# Designing a minibinder for a psyllid protein

The target was 11-beta-hydroxysteroid dehydrogenase-like 2 from Psyllidae.

Target sequence, possibly a single domain: MNFTGKVILVTGASSGIGAATALHLAKLDAKLAITGRNVEQLNKVSESCQSVSKNKPLVIQADLTSEEDTKRIIDTVVKHYQKLNVLVNNAGMLLVLSMSNHGYLHIYARIDLFNI

Starting minibinder: MSELTEEELYELVLDLLIELKKEFPNARQLVEIFSDDSDPKIIGKFSGSAEEVLKKVSEAYEEFKKKKKQ

Predicted starting complex, target first:
């Protein structure tokens, strides 16, 4: 199975679970956006994804506790990919997903992950 | 205009949940599934362990398929 043509945003992607999720989805041909605070680690994750996929992830450095940054993340994804299909929200970070009638946002699923 | 049927939405979400359970079997999850619409609505909301969520979503998909046959 694969996610060809699906746009997936992974939050907390510079960390263990988030980074591993991004890499796994890259192997399945997803169009990725990855976000977190540590841009150096995000770039390393991006390089790993590019080693297993023709798709280059969209890298967004952001503070996920900031409402302004949360809005900027969504706008950046939609501007770049023209849609957002899946949000994978790593545990310990909160996103306020602002849903509005843009005609571009074809969201199918939101998955919040909580590491115990 | 919708790009996916509700059946296709369930199948895509189930595929993702299967992969997440393989990699993170101990993670707890909250999953919301939306209609593929310019004004999306929540058509399913599921919580629990990776195993519990996968089971709940699978059951919801089977129930959806039964209703469609009727």
């Amino acid at each position: 199975m694969n996610f060809t043509g699906k746009v997936i945003l992974v939050t907390g992607a510079s960390s263990g679970i988030g980074a591993a999720t991004a890499l796994h989805l890259a192997k399945l041909d997803a169009k990725l956006a990855i976000t977190g605070r540590n841009v150096e680690q995000l770039n390393k994750v991006s390089e790993s994804c590019q080693s297993v996929s023709k798709n280059k992830p969209l890298v967004i450095q952001a503070d996920l506790t900031s409402e302004e940054d949360t809005k900027r993340i969504i706008d950046t994804v939609v501007k770049h990919y023209q849609k957002l299909n899946v949000l994978v929200n790593n545990a310990g970070m909160l996103l306020v997903l602002s849903m509005s009638n843009h005609g571009y946002l074809h969201i199918y699923a939101r998955i919040d992950l909580f590491n115990i | 205009m919708s790009e996916l049927t509700e059946e296709e939405l369930y199948e895509l979400v189930l595929d993702l949940l299967i992969e997440l359970k393989k990699e993170f079997p101990n993670a707890r999850q909250l999953v919301e599934i939306f209609s593929d619409d310019s004004d999306p609505k929540i058509i399913g909301k599921f919580s629990g362990s990776a195993e519990e969520v996968l089971k709940k979503v699978s059951e919801a998909y089977e129930e959806f398929k039964k209703k469609k046959k009727q």

All structures and binding outcomes here are computed predictions, with no measurements behind them.

## Step 1: L20Y

The L20Y variant's predicted engagement with the target faded. Binder L20, in the first helix, had rested against target I111. Tyrosine kept that contact, reached target I17 and L113, and hydrogen-bonded to target T21. However, neighbouring binder E19 lost its hydrogen bond to target H24, so fitting the larger ring may have disturbed its surroundings. The starting design remained the reference, the best design so far.

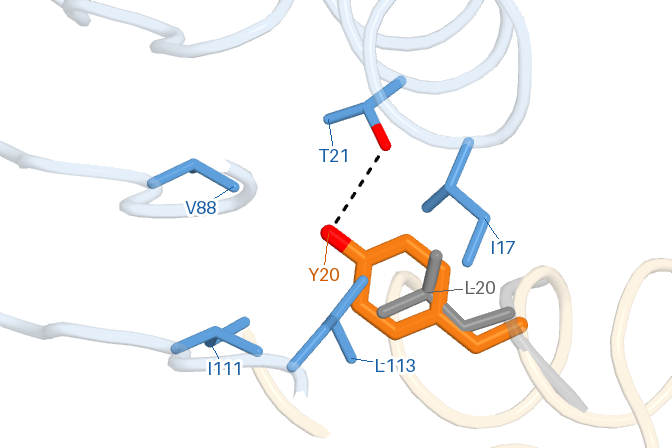
L20Y near target I17, T21, I111 and L113, with the old binder laid onto the new pose, the old side chain gray, the new one orange and target residues blue. Each close-up shows one of several predicted models, with close polar atoms joined by dashes; the text goes by what most predictions agree on, which may be fewer bonds.

## Step 2: F34Q

With F34Q applied to the binder, predicted binding went down. F34, on the binder's first strand, had lain along target I107 through R110 and made a backbone hydrogen bond with Y108. Glutamine only grazed that stretch. The pose shifted, and the backbone bond between binder R28 and target F114 also disappeared, suggesting that the ring helped seat the whole strand.

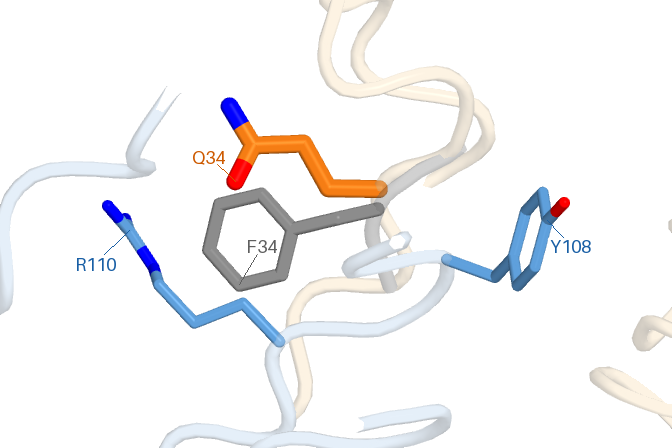
F34Q beside target Y108 and R110, with the old binder laid onto the new pose.

## Step 3: F34K

Following F34K, the target was predicted to be bound less well than by the reference. Lysine preserved the backbone bond to target Y108 but lost phenylalanine's packing. With two flexible, polar replacements falling short, this site appeared to favor a broad nonpolar face. F34 stayed.

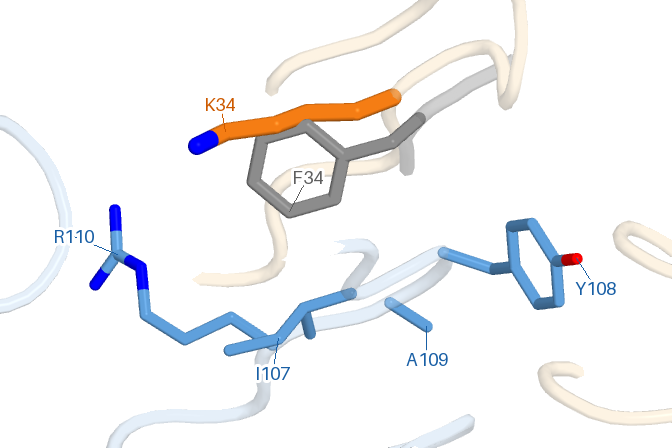
F34K alongside target I107, Y108, A109 and R110.

## Step 4: L20V

Introducing L20V gave much looser modelled binding. The shorter side chain touched target L113 instead of I111. Valine has less reach than leucine and suits helices less well, and either could have mattered. Since tyrosine had also fared worse, leucine's size and shape seemed the better match.

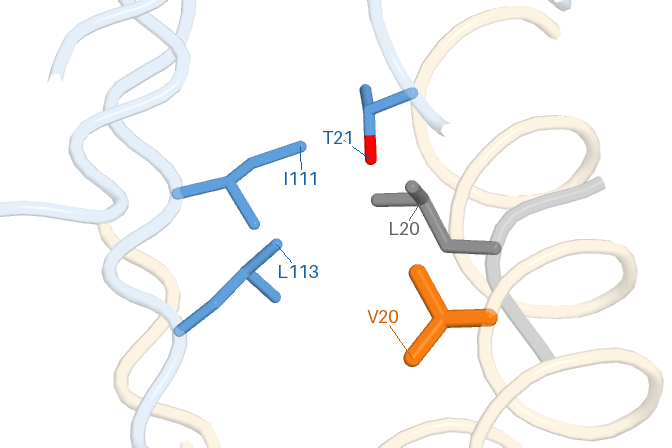
L20V among target T21, I111 and L113.

## Step 5: R28F

The R28F variant's engagement was predicted to remain about steady. At this binder strand position, both arginine and phenylalanine leaned against target F114 and shared a backbone hydrogen bond with it. That bond needs no particular side chain, which may explain the tolerance. The mutation was not kept.

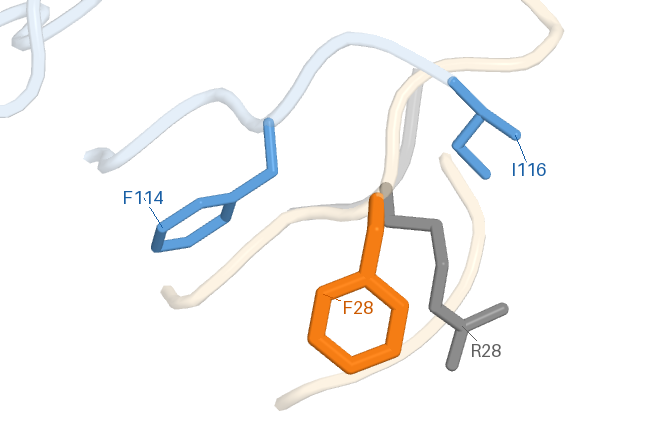
R28F next to target F114 and I116.

## Step 6: Q29Y

When Q29Y was applied, computed binding went up sharply. Glutamine on the binder strand had contacted target L113, whereas tyrosine spanned both I111 and L113. Alternate residues on a strand point the same way, so these two formed a nonpolar patch that plausibly suited a flat ring.

Farther away, binder L4 moved from target Y108 to N85, binder E6 and L9 gained target I107, and binder F34 lost target A109. The Q29Y design became the reference.

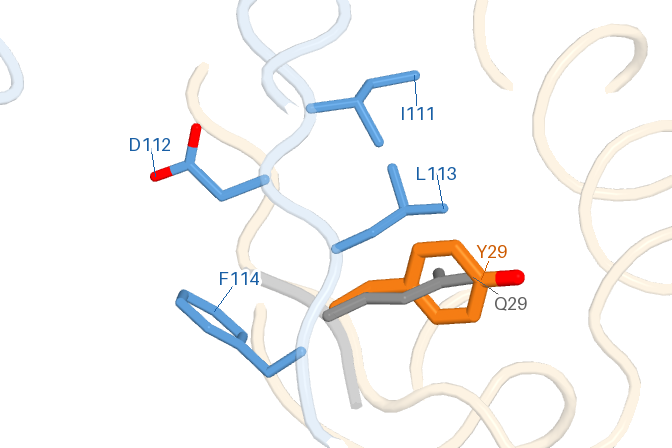
Q29Y facing target I111, D112, L113 and F114.

## Step 7: L30F

After L30F, the target was expected to be bound far more weakly than by the new reference. Binder L30 had combined a backbone bond to target D112 with packing against F114. Phenylalanine kept the bond but lay against the target's charged R110 and D112, probably poorer company for it. The pose shifted, and binder L4, E6 and L9 lost their newly gained contacts.

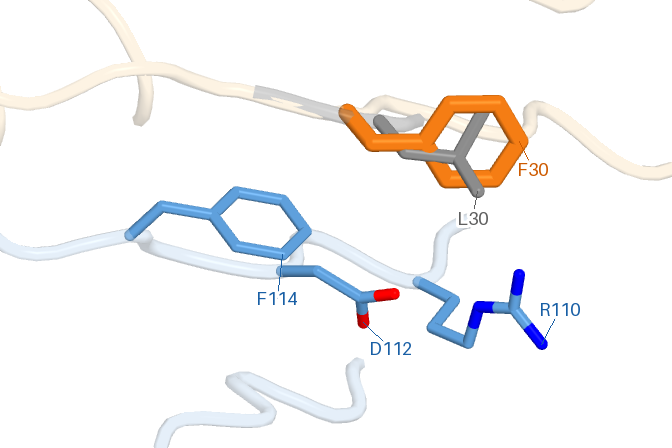
L30F with target R110, D112 and F114.

## Step 8: L16W

With L16W, what we saw was far looser predicted binding. L16, in the binder's first helix, had nestled among target F3, I8, L25, V86 and I111. The variant could not be placed reliably, so its contacts were unknown. Tryptophan may simply have been too large for this hydrophobic pocket.

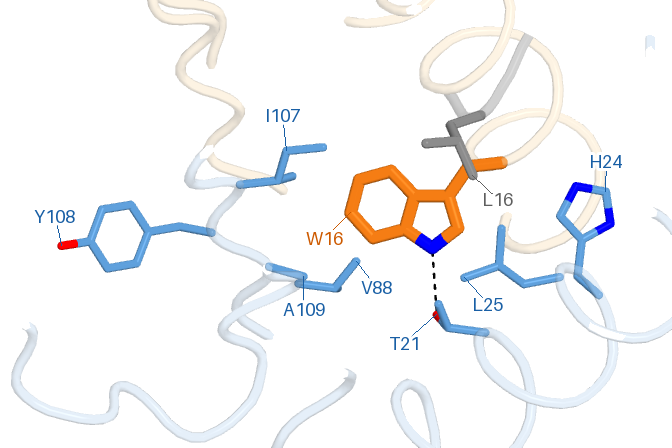
L16W with target residues including T21, H24, L25 and V88.

## Step 9: E32D

The E32D variant's modelled engagement faded steeply. Although one carbon shorter, aspartate on the binder strand retained both the backbone bond and the salt bridge to target R110. Elsewhere, binder E3, L4 and E6 lost target H106, N85 and I107 respectively, while binder L4 and E23 found new partners. These mixed changes did not clearly explain so large a drop.

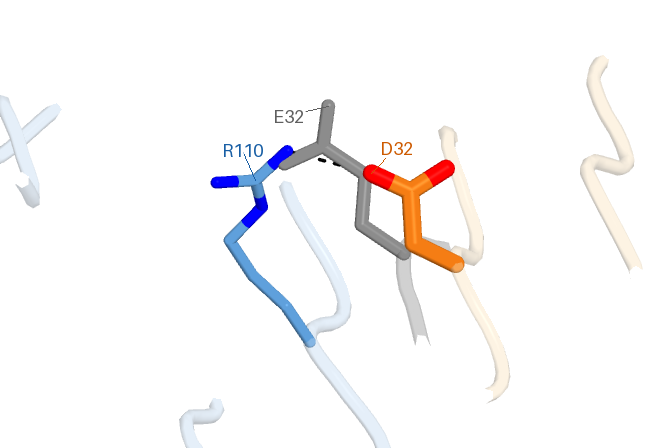
E32D opposite target R110.

## Step 10: Y29W

Applying Y29W sent predicted binding a long way down. Tryptophan touched target L113 but gave up I111, and binder L20 lost its own contact with L113. An aromatic ring alone was apparently not enough: of glutamine, tyrosine and tryptophan, only tyrosine covered both target side chains.

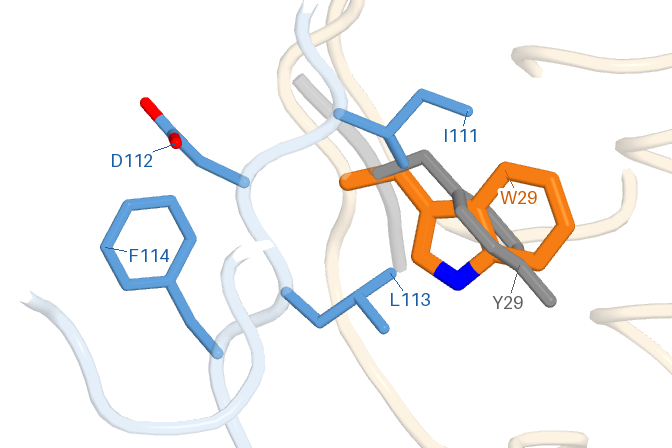
Y29W beside target I111, D112, L113 and F114.

## Step 11: L16F

Following L16F, the target was bound much less well than by the reference in the prediction. The ring kept target F3, L25 and I111 and reached V88, but lost I8 and V86. Binder L17 also let go of target I111, and binder L20 and F24 of target L113. As with tryptophan, extra bulk seemed to fit the pocket poorly.

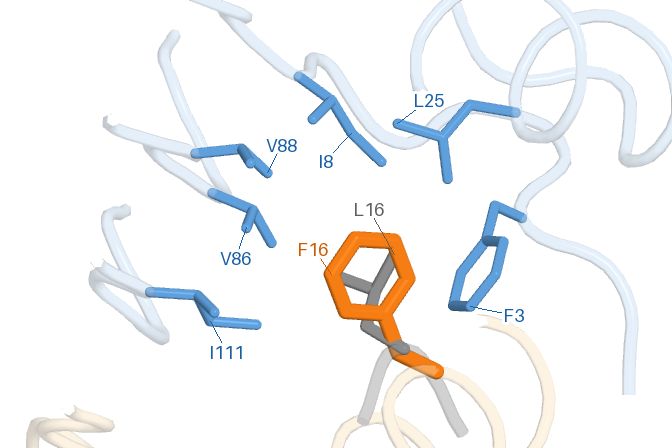
L16F among target F3, I8, L25, V86, V88 and I111.

## Step 12: L30Y

Introducing L30Y produced much looser computed binding. Tyrosine held the strand's backbone bond to target D112, but its side chain lay against D112 rather than F114. Both aromatic replacements had now traded a nonpolar neighbour for a charged surface, a plausible reason for the cost. Leucine stayed.

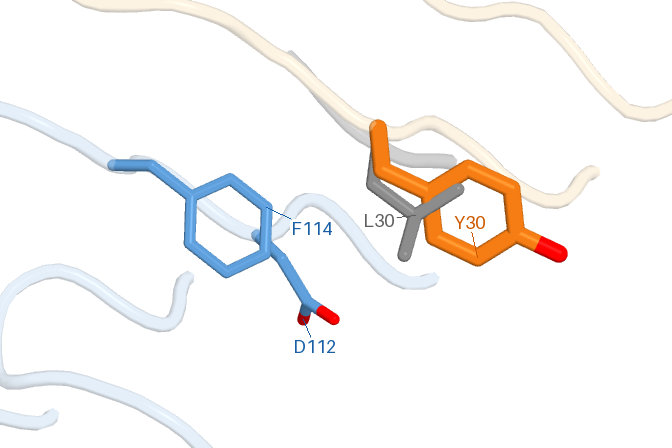
L30Y near target D112 and F114.

## Step 13: D37L

The D37L variant's predicted engagement weakened greatly. D37, in a binder loop, had hydrogen-bonded to target H106. Leucine instead met target L97, L105 and Y108 and made a backbone bond with L105. Meanwhile, binder L16 lost target I8, binder L20 lost target L113, and binder Y29 lost target I111. The gains at the edge may have come at the centre's expense.

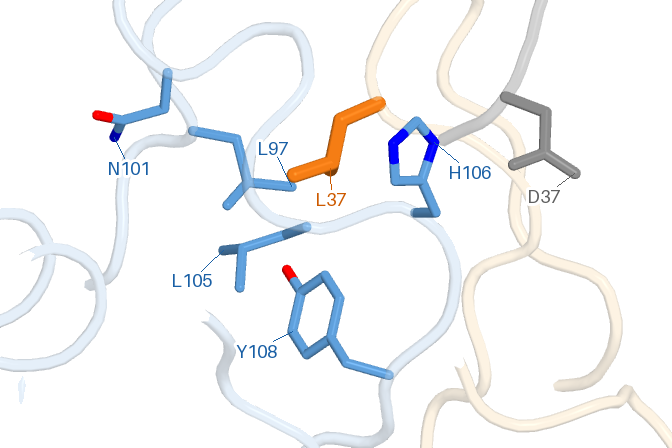
D37L near target L97, L105, H106 and Y108, with the old binder laid onto the new pose.

## Step 14: I33M

With I33M applied, predicted binding went up. At this binder strand position, isoleucine and methionine both only brushed target Y108 and A109, so direct contact did not explain the gain. Elsewhere, binder M1 met target K83, binder S35 met target I107, and binder D36 hydrogen-bonded to target H106. The flexible, unbranched methionine may have let the end of the strand settle. Q29Y+I33M became the reference.

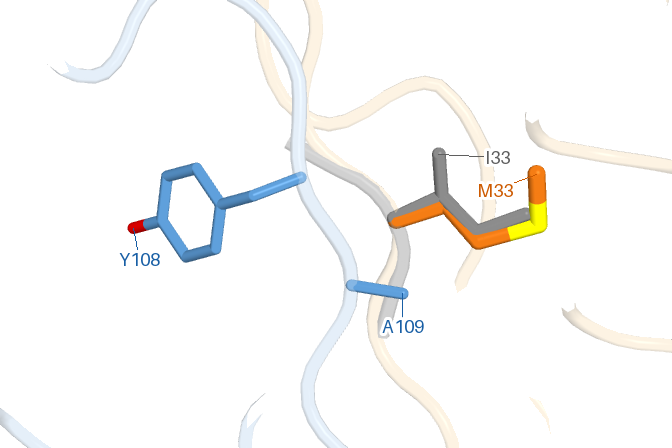
I33M beside target Y108 and A109.

## Step 15: L16K

After L16K, the target was predicted to be held far more weakly than by the reference. No dependable binding arrangement emerged. In leucine's place, lysine would have put a charge among target F3, I8, L25, V86 and I111. Burying a charge without a partner is costly, which likely made it a poor fit.

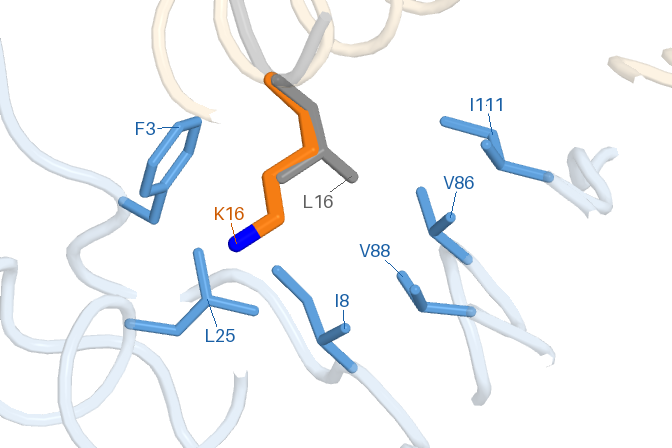
L16K laid onto the earlier design's pose, among target F3, I8, L25, V86, V88 and I111.

## Step 16: V13L

On introducing V13L, we saw looser modelled binding. Valine in the binder's first helix had only skimmed target A109, while leucine pressed against A109 and I111. However, the contacts that binder M1, S35 and D36 had gained with I33M vanished, and binder E32 came close to the similarly negative target D112. Those costs may have outweighed the local packing, and valine stayed.

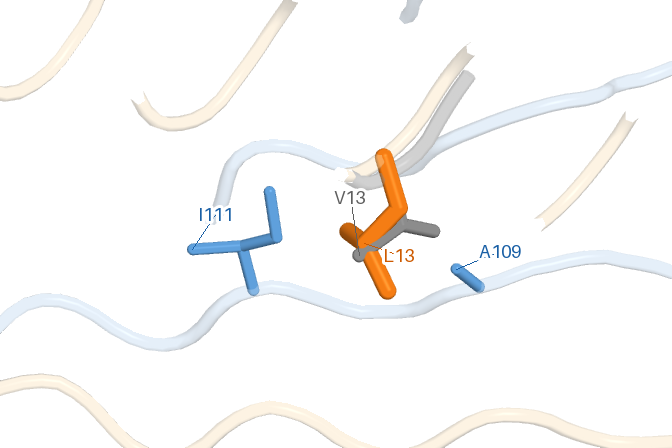
V13L next to target A109 and I111.

## What this target wants from a binder

The best design was Q29Y+I33M. It had a confidently modelled interface and was predicted to bind far better than the start.

Final sequence: MSELTEEELYELVLDLLIELKKEFPNARYLVEMFSDDSDPKIIGKFSGSAEEVLKKVSEAYEEFKKKKKQ

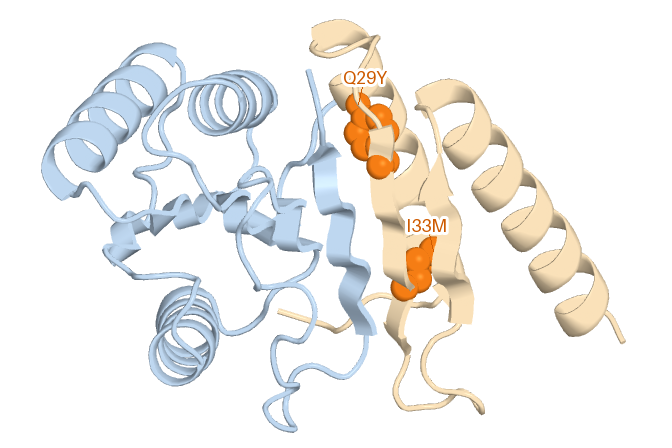
The final complex, with the target pale blue, the binder pale orange and the Q29Y+I33M side chains as orange spheres.

The predictions favored a binder strand paired with the target's backbone, joining binder R28, L30, E32, F34 and D36 to target F114, D112, R110, Y108 and H106 respectively. Along that strand, they preferred tyrosine at 29 to cover target I111 and L113, leucine over aromatics at 30, glutamate over aspartate at 32, and phenylalanine over polar residues at 34. Methionine at 33 seemed to help indirectly, and position 28 accepted either arginine or phenylalanine.

On the binder helix, they favored leucine at 16, in the pocket formed by target F3, I8, L25, V86 and I111, and leucine at 20 against target I111. They argued against aromatic bulk or a positive charge at 16, tyrosine or valine at 20, and tryptophan at 29. They also disfavored leucine at binder positions 13 and 37, where extra local packing came with lost contacts elsewhere in the interface.